# Shaping a nanobody interface on a TerB family protein

Target, a TerB family tellurite resistance protein from Aureibaculum (possibly one domain of it): MENKEPNWTKNELKIYILLLCANADSKIKKKELKLIKSSADPTTFKPIYKEFKNDDEDTRFDKIEYVIGKHEYTHEELNDLKRDVFKIFNSDDKFVTNERYLEKVLDNILY

Starting nanobody: QVQLVESGGGLVQAGGSLRLSCAASGRDFSSYSFGWFRQAPGKERESVAAISRGGALTHYADSVKGRFTISRDNSKNTVYLQMNSLKPEDTAVYYCAATSGAGYRYREDYSYWGQGTQVTVSS

The two are predicted to dock like this:
């Protein structure tokens, strides 16, 4: 069975990226989930989280890169997304322990 | 930079199968997405199939869905196109292409191209 290309809105992509960041140490904490959920309604969050849990890491980066290429982002939108990513990494000291992973995520988003 | 060499083309009866190979040499095979394209005489080069750099996403032209399968083997630096249930209208020169960019569906996404291999399907 071949994976289908995602057809995410910008907000769905944001949720998926934030889940990737929160999962950098293979454990998403309750406060990180609260932060991510605050940016989405349950009908949007639930399917994206289910999809994320079923995807391996190669799949996750492929999907993000694909969806980024489908949308037109302003510099302001990319900066906002970058700030949300840093917020997740800072919320649980992940920045200190996951610098290389953060760099990989930012390369896929901001290139 | 990557260099691409296709092989596996030939003459086959309608209903038959062929497997095309695209050997990639150079750096960073895993950093490229790949596509197969084809061009029949008098026609524009068209997309056939594409595979993302992680291998998890694929795209197929409607005319080949269910019959053709793209795959990649990073340990062999090779991309494959398995072509089943071949029809005379599949007759074309088939090209392998590579891109390091974000898009991978369209001809314009691709910077590196092979020389092509002829596939001829007889009735």
């Amino acid at each position: 069975m071949e994976n289908k290309e995602p057809n995410w809105t910008k907000n769905e992509l944001k949720i998926y990226i934030l889940l990737l960041c929160a999962n950098a140490d293979s454990k998403i904490k309750k406060k990180e989930l609260k932060l991510i959920k605050s940016s989405a309604d349950p009908t949007t969050f639930k399917p994206i989280y289910k999809e994320f849990k079923n995807d391996d890491e190669d799949t996750r980066f492929d999907k993000i890169e694909y969806v980024i290429g489908k949308h037109e982002y302003t510099h302001e939108e990319l900066n906002d997304l970058k700030r949300d990513v840093f917020k997740i990494f800072n919320s649980d000291d992940k920045f200190v322990t996951n610098e290389r992973y953060l760099e990989k995520v930012l390369d896929n988003i901001l290139y | 930079q990557v260099q691409l060499v296709e092989s596996g083309g030939g003459l086959v009866q309608a209903g038959g199968s062929l497997r095309l190979s695209c050997a990639a040499s150079g750096r960073d095979f895993s950093s490229y997405s790949f596509g197969w394209f084809r061009q029949a005489p008098g026609k524009e080069r068209e997309s056939v199939a594409a595979i993302s750099r992680g291998g998890a996403l694929t795209h197929y032209a409607d005319s080949v869905k269910g019959r053709f399968t793209i795959s990649r083997d990073n340990s062999k630096n090779t991309v494959y196109l398995q072509m089943n249930s071949l029809k005379p209208e599949d007759t074309a020169v088939y090209y392998c292409a590579a891109t390091s960019g974000a898009g991978y569906r369209y001809r314009e996404d691709y910077s590196y191209w092979g020389q092509g291999t002829q596939v001829t399907v007889s009735s």

The site was a largely acidic helical surface of the target, running from D58 to G69, together with an N-terminal loop carrying E5. The nanobody's CDR2 gathered around target D62, with binder R53 forming a salt bridge to target E65, while CDR3 reached target E5 and Y66. Residues are numbered sequentially along each chain, not by an antibody scheme.

All structures and outcomes here were predicted computationally, and none has been tested by experiment. Each variant was built on and compared with the best design so far, called the reference.

## The edge beside target E5 and Y66

The first substitution, Y104F, removed the hydroxyl from a CDR3 tyrosine that hydrogen-bonded to target E5 and leaned on Y66. The variant ranked worse than the starting design. It could not be placed confidently on the target, but since the ring was retained, the hydroxyl probably mattered.

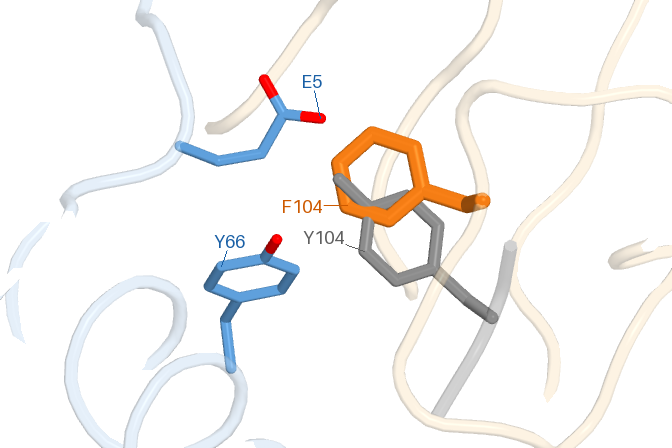
Y104F with target E5 and Y66; in the close-ups the old side chain is gray, the new one orange and target residues blue. Throughout, dashed lines are the polar contacts of just the one model drawn; the text follows the consensus of the predictions, so the two can differ.

T58K changed a CDR2 threonine that only grazed target E5. The ranking was essentially unchanged, and the reference stayed. The lysine found no stable partner, although binder L57 picked up target N3. A positive charge merely near this acidic site seemed to offer little.

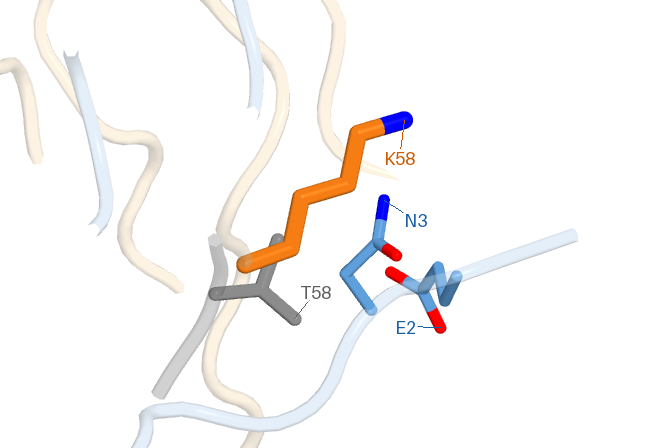
T58K with target E2 and N3.

Y104E put an acid in place of the binder tyrosine that spanned target E5 and Y66. It underperformed heavily in silico and gave no reliable pose. A glutamate would lack the ring that met Y66 and might also repel E5.

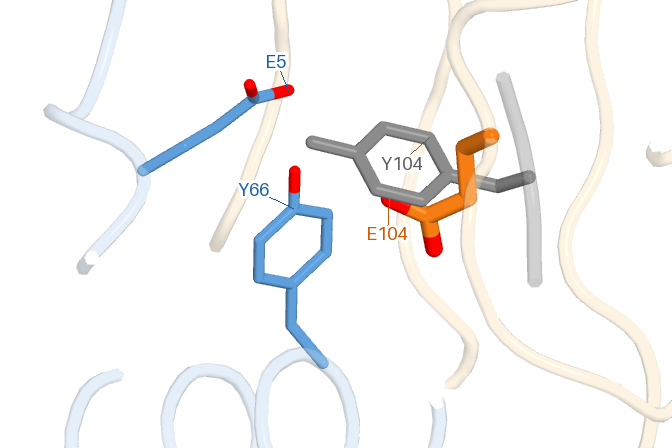
Y104E with target E5 and Y66.

## The CDR2 turn over target D62

Binder G54 donated a backbone hydrogen bond to target D62, and G54F gave it an aromatic side chain. This variant ranked far worse. With no trustworthy pose to inspect, one can only suspect that a rigid, nonpolar ring suited the surrounding carboxylates poorly.

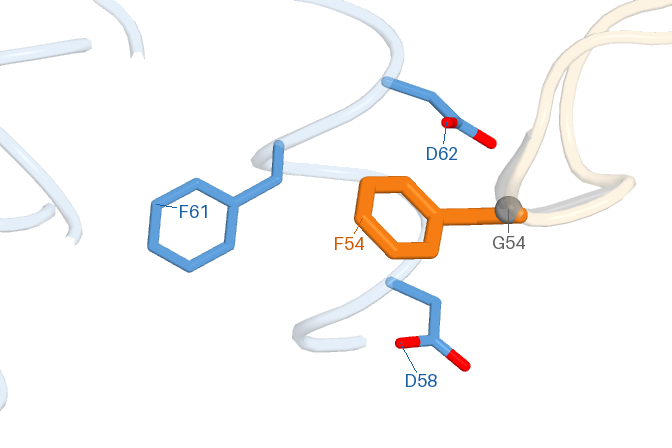
G54F laid onto the reference pose, with target D58, F61 and D62.

G54Y + L57T altered the same glycine along with the binder leucine that lay across target E5, D62, K63 and Y66. The pair fell far below the reference, and its placement was uncertain. Either the added ring or the shorter side chain at 57 could have been responsible.

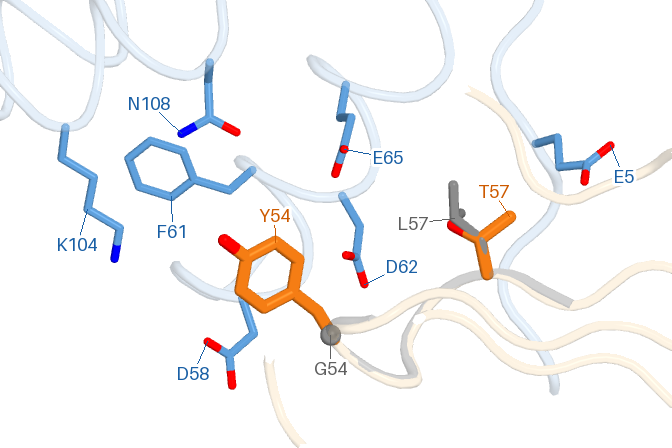
G54Y + L57T laid onto the reference pose, with target residues including E5, D58, F61, D62 and E65.

G54R replaced that glycine, whose only contact was its backbone bond to target D62, with arginine. It outperformed the starting design in silico by a wide margin and became the reference. R54 kept the backbone bond, rested against target D58, F61 and D62, and formed salt bridges with D62 and E65. There was evidently room for a large side chain, and flexibility combined with positive charge probably set arginine apart from the aromatics.

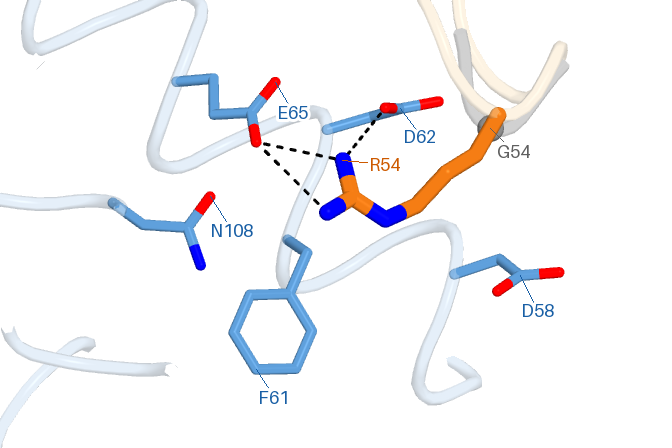
G54R with target D58, F61, D62, E65 and N108.

With R54 carried forward, L57P exchanged the binder leucine that now touched target N3, E5, D62, K63 and Y66. The result ranked far worse, with no dependable binding geometry. Proline would give up much of that broad contact and could also distort the loop.

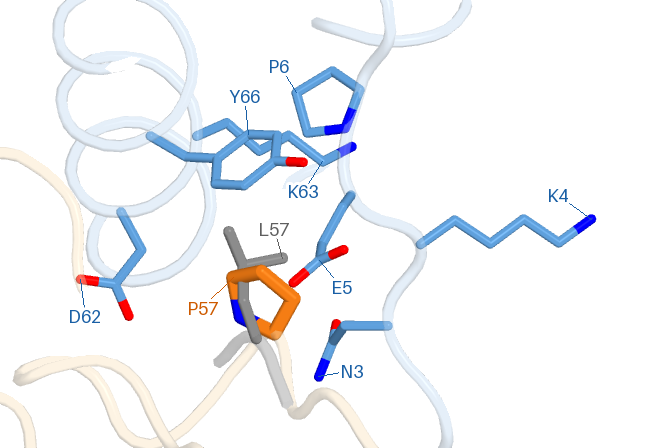
L57P laid onto the reference pose, with target N3 to P6, D62, K63 and Y66.

G55V + T58V introduced valines at binder G55, whose backbone bonded to target D62, and at T58, which brushed target E5. This variant underperformed severely in silico and lacked a convincing pose. A branched residue may not fit the turn at 55, though the two substitutions were not tested separately.

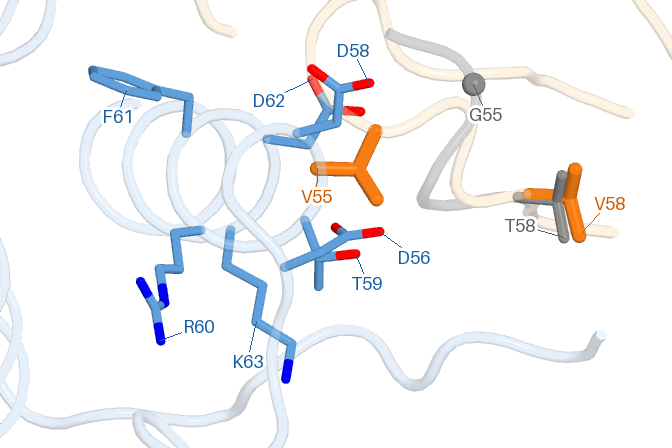
G55V + T58V laid onto the reference pose, with target D56 and D58 to K63.

## Where CDR2 and CDR3 share the site

R105Y replaced the CDR3 arginine that formed a salt bridge with target E5. It ranked worse than the reference. The tyrosine settled against target Y66, and the contacts around E5 were reshuffled: binder H59 engaged it, while L57 lost its packing there and Y104 its hydrogen bond. That wider rearrangement may have been the cost.

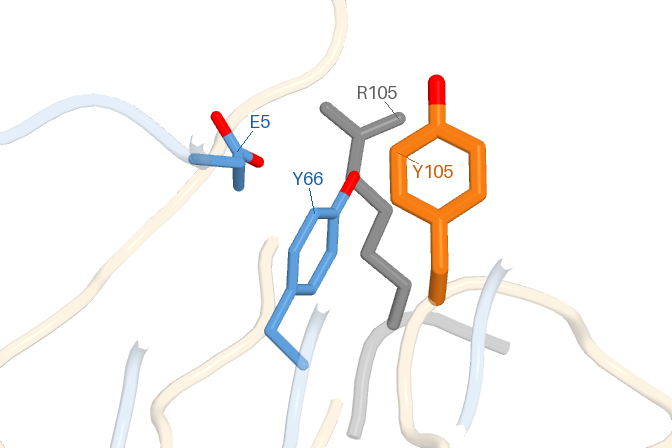
R105Y with target E5 and Y66.

Binder A56 sat against target T59 and D62, its backbone hydrogen-bonding to N3 and D62. Enlarging it with A56V made the design rank far worse. The complex was no longer predicted with confidence; plausibly, the space held a methyl group and little more.

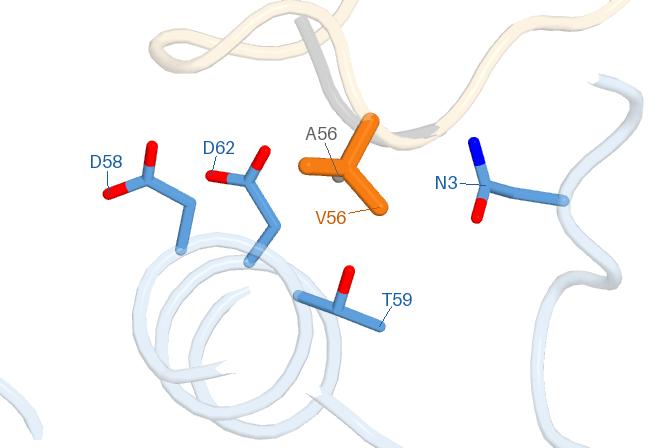
A56V laid onto the reference pose, with target N3, D58, T59 and D62.

A56I + A102P changed that alanine and another in CDR3, which skimmed target E65, Y66, G69 and Y111. The combination underperformed greatly in silico, leaving no pose worth interpreting. Crowding at binder position 56 would agree with the valine result, but the proline may have contributed.

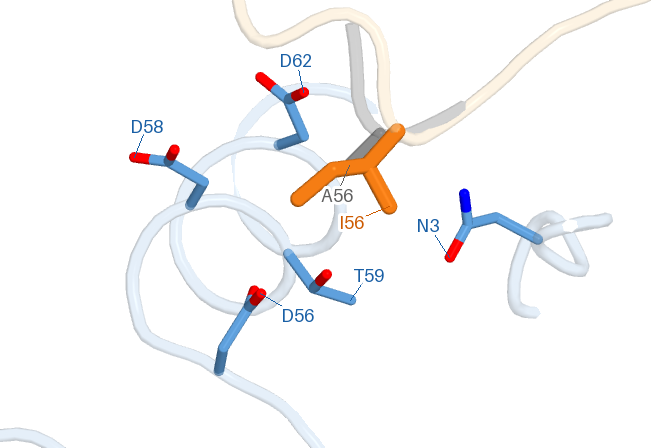
A56I laid onto the reference pose, with target N3, D56, D58, T59 and D62.

Y106E placed an acid at a CDR3 position with no consistent target contact. The variant ranked level with the reference and was not adopted. The glutamate made no lasting contact either, which probably explains why its charge was tolerated.

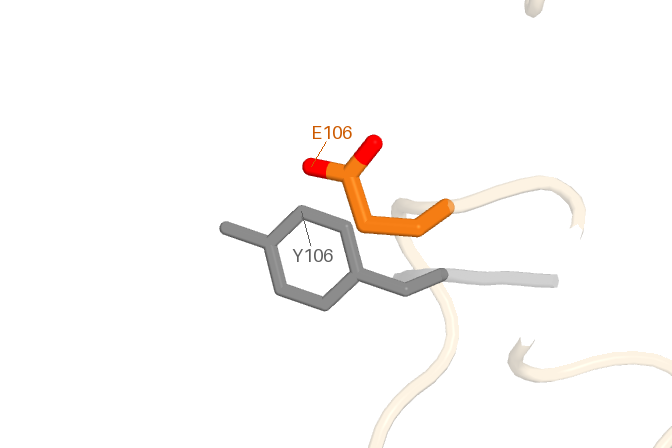
Y106E, with no target residue close enough to draw.

R105L traded the binder's salt bridge to target E5 for an aliphatic side chain. The ranking hardly moved, so arginine stayed. Leucine packed against target E5 and Y66; binder Y104 gained packing on E5 and A56 on target D58, while binder L57 lost Y66. The salt bridge thus appeared replaceable, perhaps because leucine, unlike tyrosine, left the Y104 hydrogen bond intact.

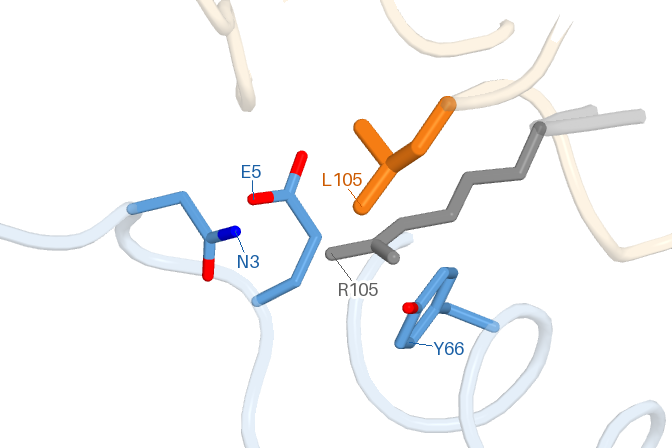
R105L with target N3, E5 and Y66.

R54L + R105Y replaced two binder arginines, the first paired with target D62 and E65 and the second with E5. Together they ranked far worse. L54 kept the backbone bond and the packing on target D58 and D62, but lost F61 and the salt bridges, while Y105 again lay against target Y66. The drop exceeded that for R105Y alone, suggesting that the charge and reach of R54 mattered.

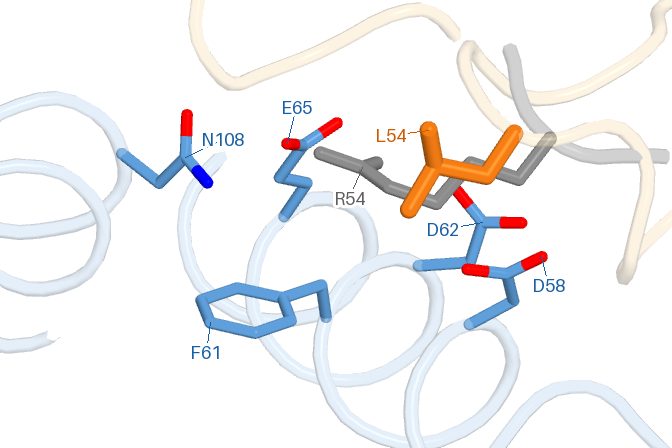
R54L with target D58, F61, D62, E65 and N108.

Y104N substituted a small amide for the binder tyrosine contacting target E5 and Y66. It underperformed the reference in silico. The asparagine made no bond to E5 and scarcely reached Y66, and binder G55 lost its backbone bond to target D62. Taken with phenylalanine and glutamate, this suggested that the position needed both ring and hydroxyl.

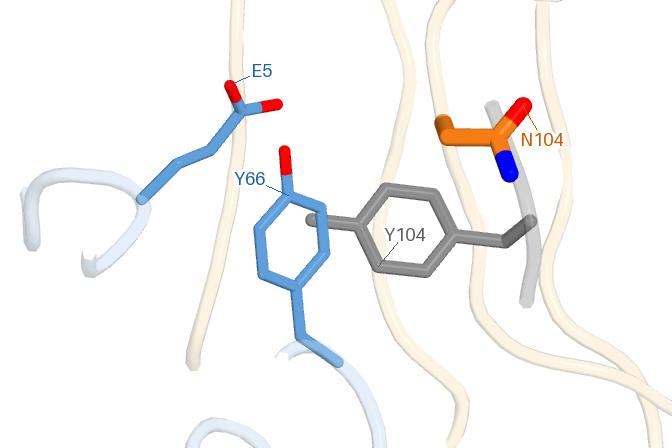
Y104N with target E5 and Y66.

G55I added a branched side chain to the CDR2 glycine that hydrogen-bonded to target D62. The variant ranked far worse and could not be positioned reliably. This time the change at 55 stood alone, supporting the idea that the turn depended on glycine's small size or backbone freedom.

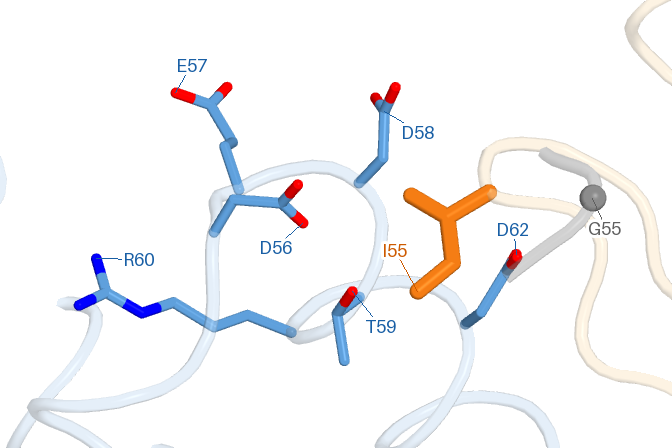
G55I laid onto the reference pose, with target D56 to R60 and D62.

## CDR3 and the helix near target G69

A102L + Y106E combined a larger side chain at binder A102, lightly touching target E65, Y66, G69 and Y111, with an acid at the noncontacting position 106. This variant ranked better, and both substitutions entered the reference. L102 packed against target E65, I68 and G69, while E106 remained unengaged. Since Y106E alone had been neutral, the leucine probably supplied the gain by covering helix surface that alanine could hardly reach.

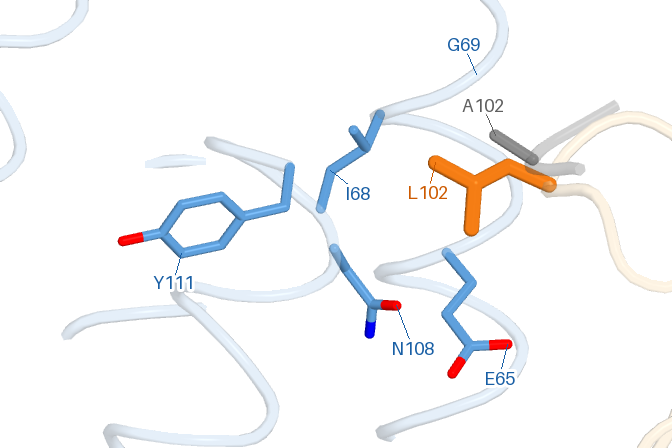
A102L with target E65, I68, G69, N108 and Y111.

Next door, G103R changed a binder glycine that had no persistent contact with the target. It outperformed the reference in silico and was carried forward. R103 lay against target G69, and binder Y104 gained packing on target E5, although L57 lost a contact with target K4. No salt bridge appeared for the new arginine, so added packing is the more direct explanation, with general attraction to the acidic surface also possible.

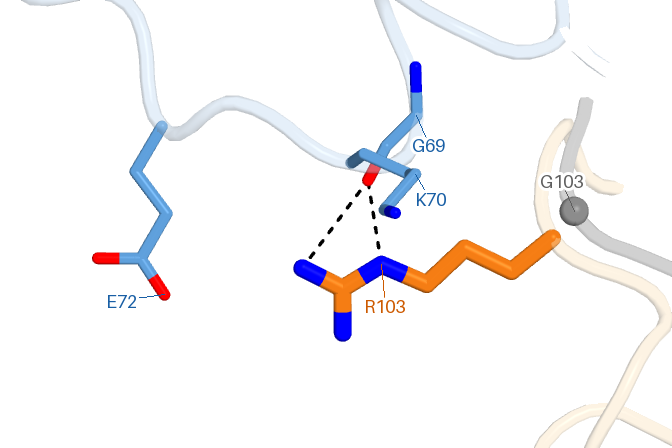
G103R with target G69, K70 and E72.

R103Y + R105P replaced the binder arginines that met target G69 and E5, respectively. The pair ranked worse. Y103 took over the contacts of Y104 with target E5 and Y66, and Y104 moved to target G69, packing there and bonding to its backbone. Binder H59 gained a hydrogen bond to E5, but P105 held no contact. The shifted loop was apparently less favorable, though neither substitution could be singled out.

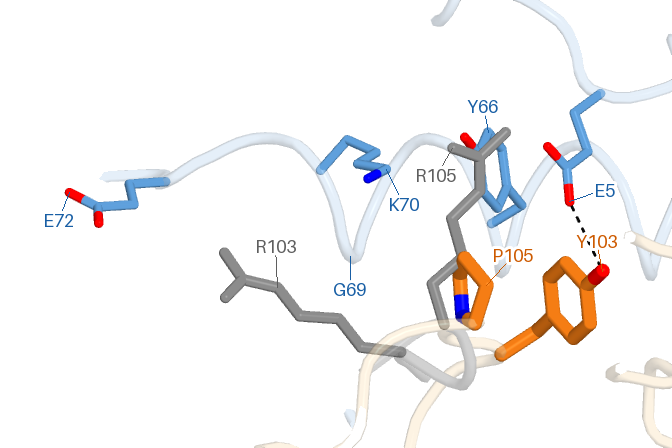
R103Y + R105P with target E5, Y66, G69, K70 and E72.

## The interface as a whole

The best design carried G54R + A102L + G103R + Y106E and ranked far better than the starting nanobody, with a confidently predicted interface.

Final sequence: QVQLVESGGGLVQAGGSLRLSCAASGRDFSSYSFGWFRQAPGKERESVAAISRRGALTHYADSVKGRFTISRDNSKNTVYLQMNSLKPEDTAVYYCAATSGLRYREREDYSYWGQGTQVTVSS

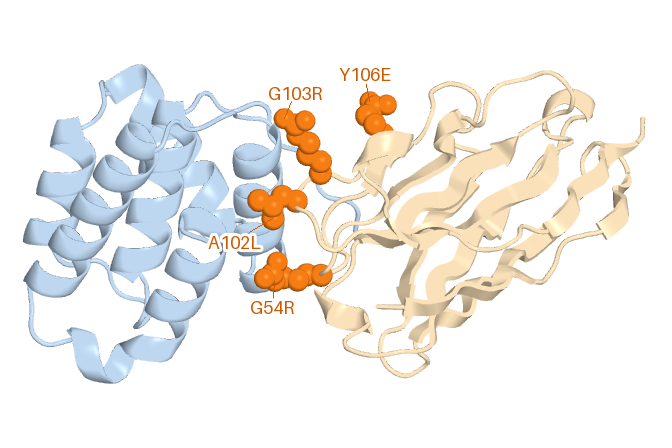
The final complex, with the target pale blue, the binder pale orange and the side chains that differ from the start as orange spheres.

The predictions favored a CDR2 turn fitted closely around target D62, holding it through binder S52 and the backbone of positions 54 to 56. Binder R53 paired with target E65, and a long, positive arginine at 54 reached both D62 and E65. Beside these, the preferred binder residues were glycine at 55, alanine at 56 and a broadly packing leucine at 57.

In CDR3, the predictions favored leucine at 102 against target E65, I68 and G69, arginine at 103 over G69, and tyrosine at 104 linking target E5 and Y66. Binder position 105 accepted arginine or leucine, and 106 accepted tyrosine or glutamate.

The changes to avoid in the binder, on this computed evidence, were aromatic or purely hydrophobic residues at 54, branched side chains at 55 or 56, proline at 57, tyrosine at 105, and loss of the ring or hydroxyl at 104.